Mutations in a nanobody designed against a phosphoribosyltransferase-like protein

The target was a phosphoribosyltransferase-like protein from Akkermansia glycaniphila, possibly a single domain of it. The site comprised several loops and an adjoining helix.

Target sequence: MEIIPYISQESIATRVPMLAKKILNTLGNDETIIAFVLLNGGLWFASDLLRYLPSNYRLESFRVTSYGEGTSSSGAVHWEQNMPAFAGKKVLIIDDVLDTGLTMHTIKNKLLENGAAAVYTVVAVYKQGQRLVNCEADFHAFTAGNDFLVGYGMDYAGQFRNLPYIGRLSL

Starting nanobody (VHH) sequence: QVQLVESGGGLVQAGGSLRLSCAASGITSIIEIMAWYRQDPGKQRALVARIDLLGRTEYDDSVKGRFTISRDNAKNTVHLQMNSLKPEDTAVYYCNAIYNKYGYQYWGQGTQVTVSS

Predicted complex (target, then binder):
């Protein structure tokens, strides 16, 4: 198992403030915007990104380990317990990578169903050509192909999320 | 760390039914796709049925109308209801889970299904 550096810590440090400016130009700084971080993967990127956005970007987080339409007996409690009221608010979903889009699509639709006024998406890495649903990112810092990525929140079996760079994992 | 545990296999007479179940544990991210594959002796694993997070399904033509895949997203379990079983359905059946966010797959140990004539 080998980790091949792909996107350096320095490139991340340069790109993220530029991305924050693009987000601010689009979403503005005069209304509350819910910065909805998908944990655990989105933690590192969100921490860097949010430091360059104004205080109207209010942090909320959601730990994604299961999803269901069922009741609390089936694990749906995680979803409901961490789902603050989004009614009438603009939401920016923050995550580490967009791959198939299934998870992002599901969460975006759930927020809209619960009354969010608009839902925007930002990812650290936008993977090309992997979509299984009509779901794109409104903003992204980097693009990648089909490689297995680790670091900057992305894991292999719970490992390597804390790498300060993005690497390709060769098994 | 992630483990898939199948159950429900066994011996059944032709025309009978079996229900396969697979439970995932050690989950670090949401599982986007769950599936059942089969392996015949000397062959590669072949898709039997697949279900994604939105409930969209895909079936091999040979099982359409007889098999039904379902999942409980909150429990991270997948089931295969196998009706009108034929001797040709005899195989080892494997549970498969895809963490498509990172492109990683997990496989169960397999469960034998044997359909006697």
């Amino acid at each position: 198992m080998e980790i091949i550096p792909y996107i350096s810590q320095e490139s991340i440090a340069t790109r993220v403030p530029m991305l924050a400016k693009k987000i601010l130009n689009t979403l503005g700084n005069d209304e509350t915007i819910i910065a909805f971080v998908l944990l655990n993967g989105g933690l590192w990127f969100a921490s860097d990104l949010l430091r360059y956005l104004p205080s109207n970007y209010r942090l909320e987080s959601f730990r994604v380990t299961s999803y269901g339409e069922g009741t609390s007996s089936s694990g749906a409690v995680h979803w409901e317990q961490n789902m603050p009221a989004f009614a009438g608010k603009k939401v920016l979903i923050i995550d580490d990578v967009l791959d198939t889009g299934l998870t992002m699509h599901t969460i975006k639709n759930k927020l809209l169903e619960n009354g969010a006024a608009a839902v925007y998406t930002v990812v650290a890495v936008y993977k090309q050509g992997q979509r299984l649903v009509n779901c794109e990112a409104d903003f992204h810092a980097f693009t990648a192909g089909n490689d297995f990525l680790v670091g900057y929140g992305m894991d292999y079996a719970g490992q390597f999320r804390n790498l300060p760079y993005i690497g390709r994992l060769s098994l | 760390q992630v483990q898939l545990v199948e159950s429900g296999g066994g011996l059944v007479q032709a025309g009978g039914s079996l229900r396969l179940s697979c439970a995932a544990s050690g989950i670090t991210s949401i599982i986007e796709i769950m599936a059942w594959y089969r392996q015949d002796p000397g062959k590669q694993r072949a898709l039997v049925a697949r279900i994604d997070l939105l409930g969209r399904t895909e079936y091999d033509d040979s099982v359409k109308g007889r098999f039904t895949i379902s999942r409980d997203n909150a429990k991270n379990t997948v089931h295969l209801q196998m009706n009108s079983l034929k001797p040709e359905d005899t195989a080892v059946y494997y549970c498969n889970a895809i963490y498509n966010k990172y492109g990683y797959q997990y496989w169960g140990q397999g469960t034998q299904v044997t359909v006697s004539s």

All structures and effects on binding were computed, and none was tested experimentally. Numbering ran sequentially along each chain, not by an antibody scheme. Each step mutated the working design, the best binder up to that point, and a variant replaced it only if predicted to bind better.

Step 1. Relative to the working design, a variant changing threonine 28 to aspartate, isoleucine 30 to tyrosine, glutamate 32 to alanine and tyrosine 104 to phenylalanine was predicted to bind worse. Its placement was uncertain. In CDR1, Thr28 had only grazed the target, while Ile30 had packed against target Val64, Tyr67 and Thr103, and Glu32 had hydrogen-bonded to target Thr100 and Thr103, which alanine's side chain cannot do. In CDR3, Tyr104 had rested on target Phe148 and Tyr156. No single mutation could be blamed.

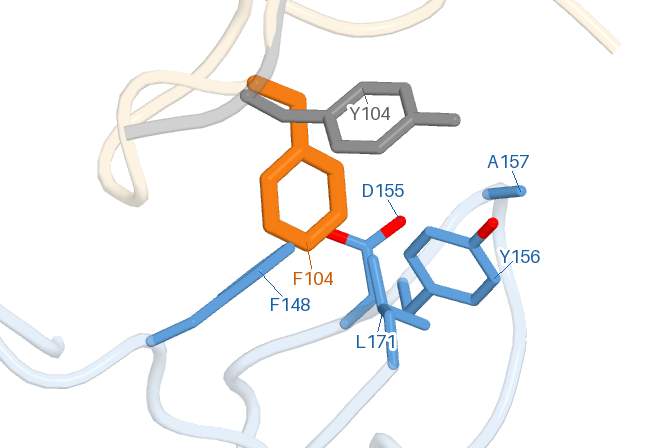
Tyrosine 104 to phenylalanine (old side chain gray, new orange) near target Phe148 and Tyr156 (blue). Each close-up shows one of several predicted models, with close polar atoms joined by dashes; a bond that most other predictions lack is treated as absent in the text.

Step 2. With isoleucine 30 to phenylalanine, the binder ranked far below the working design in predicted binding. No reliable complex emerged, but a rigid ring may have been too bulky for the space among target Val64, Tyr67 and Thr103.

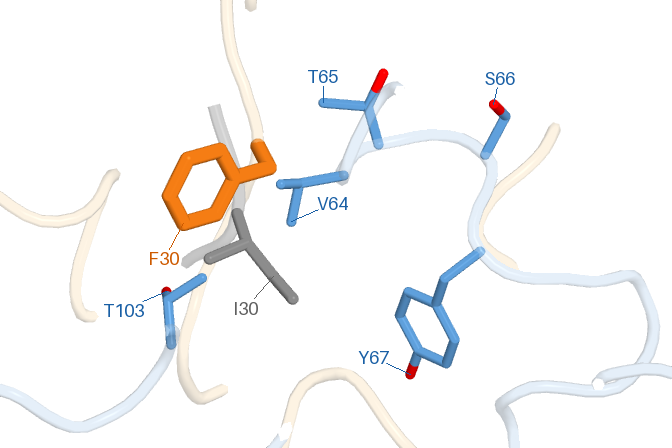
Isoleucine 30 to phenylalanine, with target Val64, Tyr67 and Thr103.

Step 3. The computed effect of aspartate 52 to alanine with asparagine 100 to serine was negative. Asp52 in CDR2 had touched target Leu102, and Asn100 in CDR3 had touched target Thr100. The shorter side chains might have loosened these contacts, although the variant could not be positioned reliably.

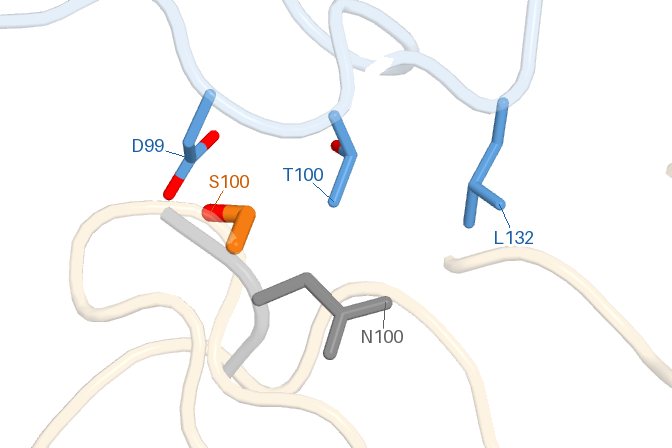
Asparagine 100 to serine, with target Asp99 and Thr100.

Step 4. Four mutations were made: isoleucine 30 to glycine, glutamate 32 to aspartate, isoleucine 33 to phenylalanine and asparagine 100 to glutamine. The predicted outcome was a steep decline. The binding mode was unresolved. Glycine removed a packing side chain, and aspartate may have fallen short of target Thr100 and Thr103. The other mutations enlarged Ile33, previously at the fringe of target Leu102 and Leu132, and Asn100.

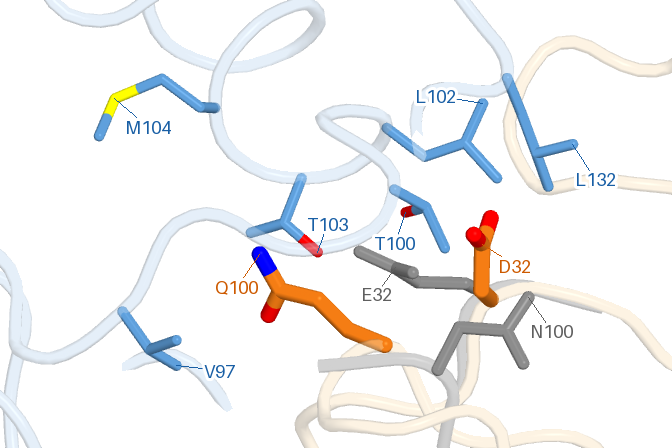
Asparagine 100 to glutamine and glutamate 32 to aspartate, with target Thr100, Leu102 and Thr103.

Step 5. The glycine 103 to glutamate variant was assessed, and its modeled binding was much weaker than the working design's. Gly103 had made no consistent target contact and the variant had no dependable placement, so contacts offered no explanation. CDR3 may have needed glycine's flexibility.

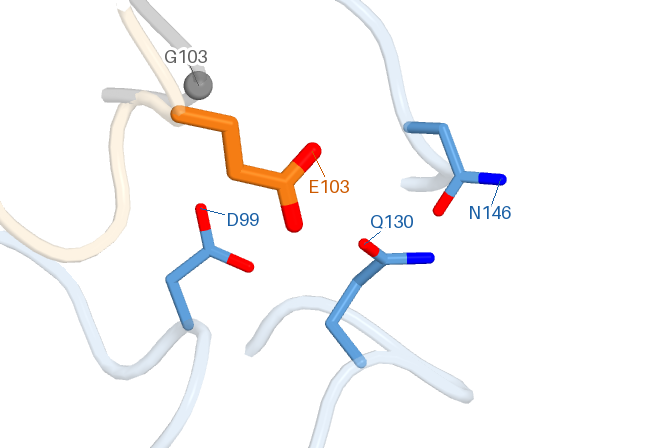
Glycine 103 to glutamate, with target Asp99, Gln130 and Asn146.

Step 6. With leucine 53 to glutamine and arginine 56 to asparagine, the binder appeared in the model to bind far less tightly. In CDR2, Leu53 had packed against target Tyr67 and Thr106, and Arg56 had hydrogen-bonded to the backbone of target Leu132. No clear arrangement was found; glutamine was perhaps too polar, or asparagine too short.

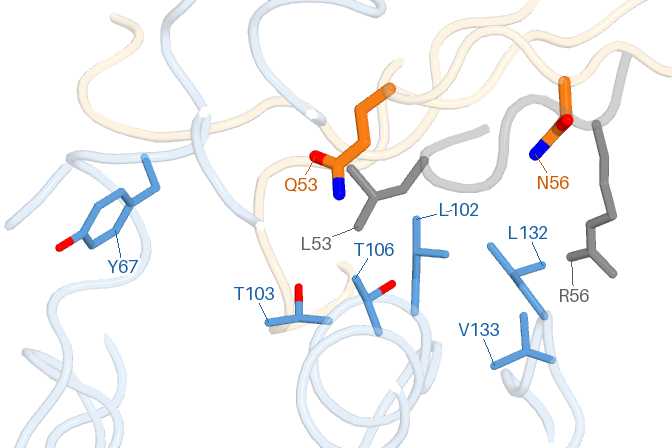
Leucine 53 to glutamine and arginine 56 to asparagine, with target Tyr67, Thr106 and Leu132.

Step 7. Relative to the working design, aspartate 52 to asparagine with leucine 53 to arginine was predicted to bind far worse. The variant lacked a trustworthy orientation. It removed a charge beside target Leu102 and introduced one where leucine had met target Tyr67, and either could have been costly.

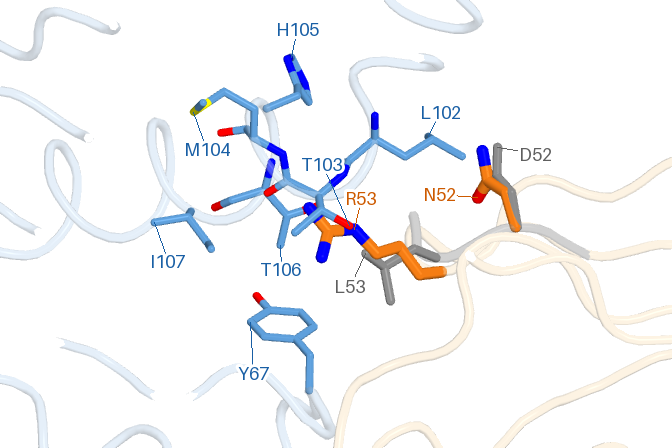
Leucine 53 to arginine and aspartate 52 to asparagine, with target Tyr67, Leu102 and Thr106.

Step 8. With glutamate 32 to lysine and leucine 53 to glutamine, the binder ranked far below the working design in computed binding. Its position was undetermined. Lysine cannot accept hydrogen bonds as Glu32 presumably had from target Thr100 and Thr103, but the loss of nonpolar Leu53 could also have been responsible.

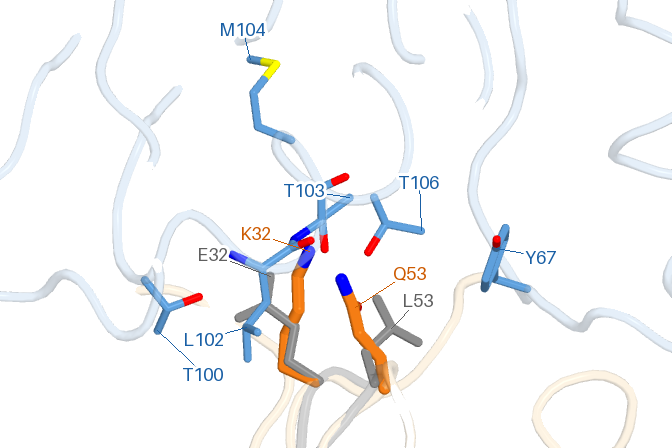
Glutamate 32 to lysine and leucine 53 to glutamine, with target Tyr67, Thr100 and Thr103.

Step 9. The predicted effect of aspartate 52 to alanine alone was strongly negative. No convincing complex formed, and Asp52's sole contact, with target Leu102, hardly explained so large a loss. Its carboxylate may have helped shape the binder's loops.

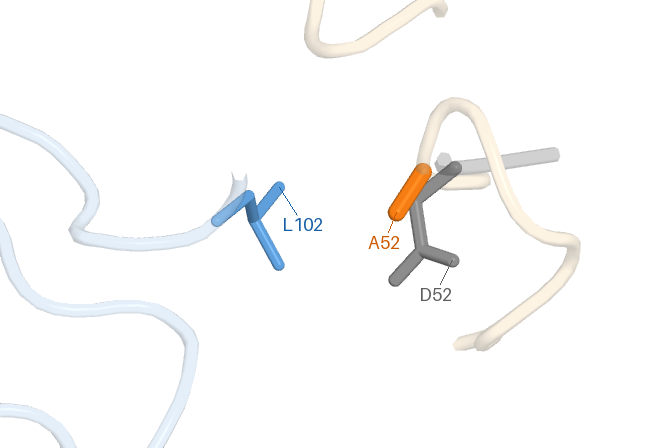
Aspartate 52 to alanine, with target Leu102.

Step 10. One mutation was made: threonine 28 to aspartate. The predicted outcome was an improvement. Where Thr28 had merely brushed target Asp155, Gly158 and Arg161, Asp28 formed a salt bridge with Arg161 and a backbone hydrogen bond to target Arg63. These apparently outweighed the like charge of nearby Asp155. The binder shifted, bringing its Ile30 against target Trp79 and Ile33 against target Leu102. Its Ile31 gained a backbone hydrogen bond to target Ser66, while framework Ala74 lost one to target Tyr67. This variant became the working design.

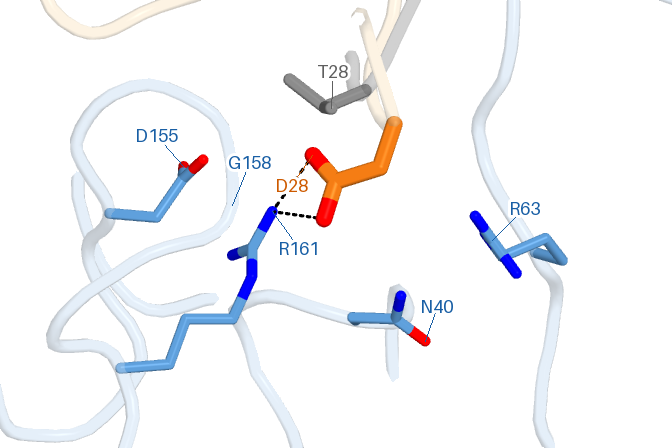
Threonine 28 to aspartate, with target Arg63, Asp155 and Arg161.

Step 11. A variant changing isoleucine 27 to leucine, isoleucine 30 to leucine, tyrosine 102 to asparagine and tyrosine 104 to phenylalanine was assessed, and its modeled binding was stronger than the working design's. Leu27 packed on target Thr65, whereas Ile27 had only skimmed target Tyr67. Leu30 kept the packing along target Val64 to Ser66, lost Trp79 and added a backbone-to-backbone hydrogen bond with Val64. Asn102 exchanged tyrosine's broad packing and hydrogen bond to target Asp96 for hydrogen bonds to target Lys127 and the Leu149 backbone. Phe104 stayed on target Phe148 and Tyr156. All four were carried forward, their contributions unseparated.

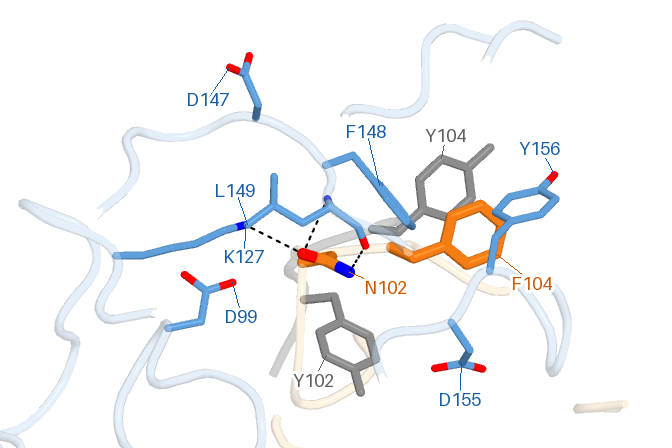
Tyrosine 102 to asparagine and tyrosine 104 to phenylalanine, with target Lys127, Phe148, Leu149 and Tyr156.

Step 12. With leucine 30 to glycine and asparagine 102 to tyrosine, the binder appeared in the model to bind much less tightly. Its placement was unreliable. Glycine had no side chain to lay along target Val64 to Ser66, and tyrosine probably could not reproduce asparagine's bonds to target Lys127 and Leu149.

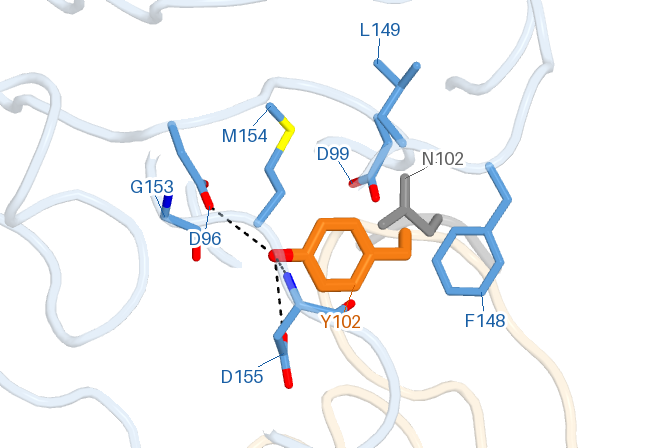
Asparagine 102 to tyrosine, with target Asp96, Phe148 and Leu149.

Step 13. Relative to the working design, lysine 101 to asparagine with asparagine 102 to lysine was predicted to bind better. Lys101's salt bridges to target Asp95 and Asp96 disappeared, but Asn101 took over the hydrogen bonds to target Lys127 and the Leu149 backbone. It also packed on target Val97 and Phe148 and bonded through its backbone to target Asp99. Binder Asn100 gained a hydrogen bond to the Val97 backbone, while Lys102 scarcely contacted the target. This pocket seemed to suit a compact amide that both donates and accepts hydrogen bonds. Both mutations were retained.

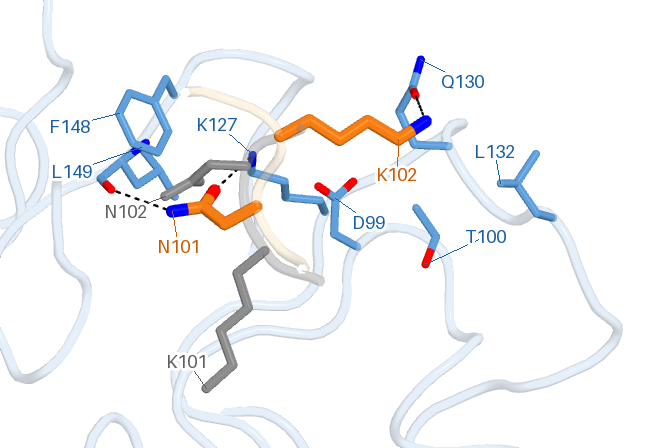
Lysine 101 to asparagine and asparagine 102 to lysine, with target Asp99, Lys127, Phe148 and Leu149.

Step 14. With aspartate 28 to threonine, the binder ranked far below the working design in predicted binding. Asp28 had by then been hydrogen-bonded to target Asn40 as well as paired with target Arg161. Neutral threonine could not supply that salt bridge, and no credible complex was obtained.

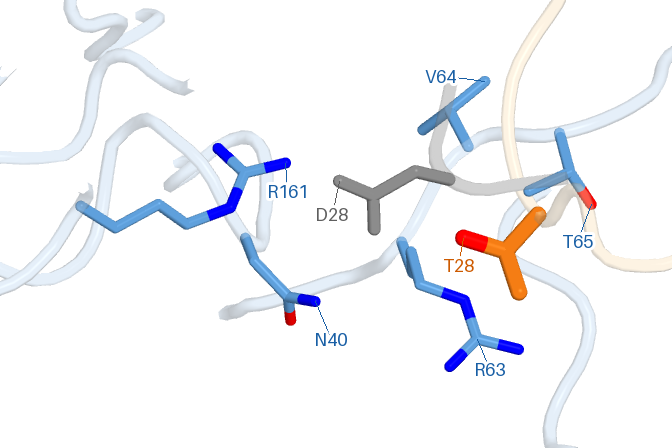
Aspartate 28 to threonine, with target Asn40 and Arg161.

Step 15. The computed effect of aspartate 28 to asparagine was sharply negative. The binding mode again became uncertain. Because asparagine preserves aspartate's size and can still hydrogen-bond, the charge facing target Arg161 was probably what mattered.

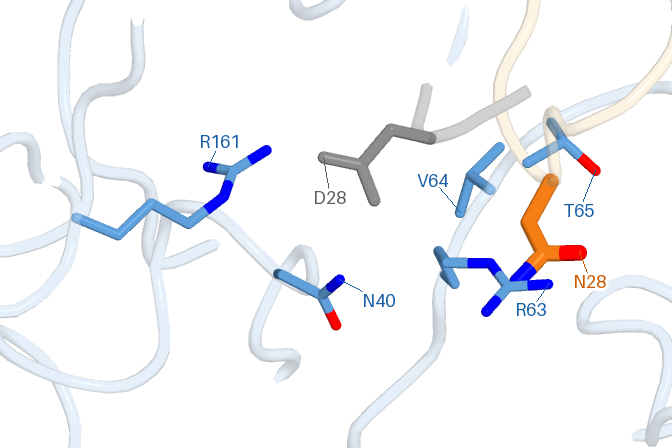
Aspartate 28 to asparagine, with target Asn40 and Arg161.

Step 16. One mutation was made: leucine 30 to isoleucine. The predicted outcome was a large decline. Ile30 kept its packing and backbone hydrogen bond with target Val64 and touched target Thr103, but lost target Thr65, Ser66 and Ile107. Leucine, which branches farther from the backbone, apparently fitted this surface better.

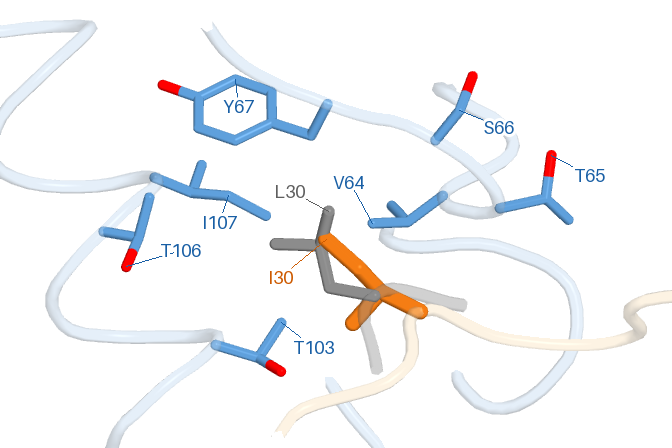
Leucine 30 to isoleucine, with target Val64, Thr65, Ser66, Thr103 and Ile107.

Step 17. The aspartate 52 to proline variant was assessed, and its modeled binding was far weaker than the working design's. Pro52 still touched target Leu102, but the binder moved, perhaps because proline reshaped CDR2. Binder Leu53 and Leu54 gained packing on target Val64, and Ile33 on Leu102. CDR1, however, lost Leu27's contact with target Thr65 and the hydrogen bonds of Asp28 to target Asn40 and Leu30 to Val64.

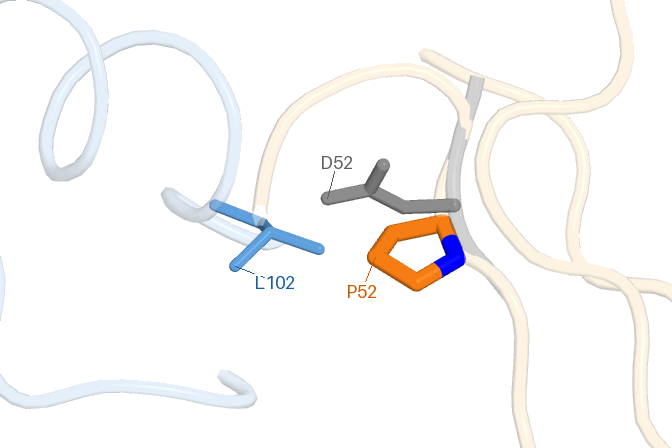
Aspartate 52 to proline, with target Leu102.

The best design was that of step 13, with a confidently modeled interface and far better predicted binding than the start. It carried Leu27, Asp28, Leu30, Asn101, Lys102 and Phe104.

Final sequence: QVQLVESGGGLVQAGGSLRLSCAASGLDSLIEIMAWYRQDPGKQRALVARIDLLGRTEYDDSVKGRFTISRDNAKNTVHLQMNSLKPEDTAVYYCNAIYNNKGFQYWGQGTQVTVSS

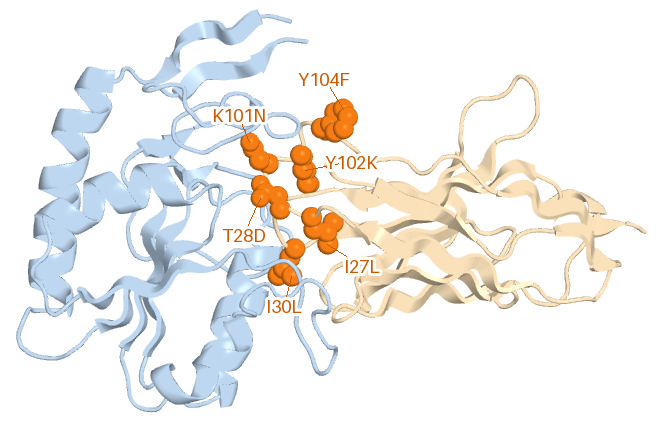
The final complex, with the target pale blue, the binder pale orange and side chains differing from the start as orange spheres.

The predictions most clearly favored a negative charge at binder position 28, facing target Arg161, and leucine at 30, along target Val64 to Ser66 and against Ile107. They also favored keeping Asp52 and Gly103. Less direct evidence supported asparagine at 101 for target Lys127 and Leu149, glutamate at 32 for target Thr100 and Thr103, and leucine at 53 for target Tyr67 and Leu102. Leu27, Leu54, Arg56, Asn100, Phe104 and framework Asn73, Ala74 and Asn76 completed the binder's interface. The predictions disfavored threonine or asparagine at 28, phenylalanine or isoleucine at 30, alanine or proline at 52 and glutamate at 103, as well as the combinations that put glycine at 30, replaced Glu32 or made position 53 polar.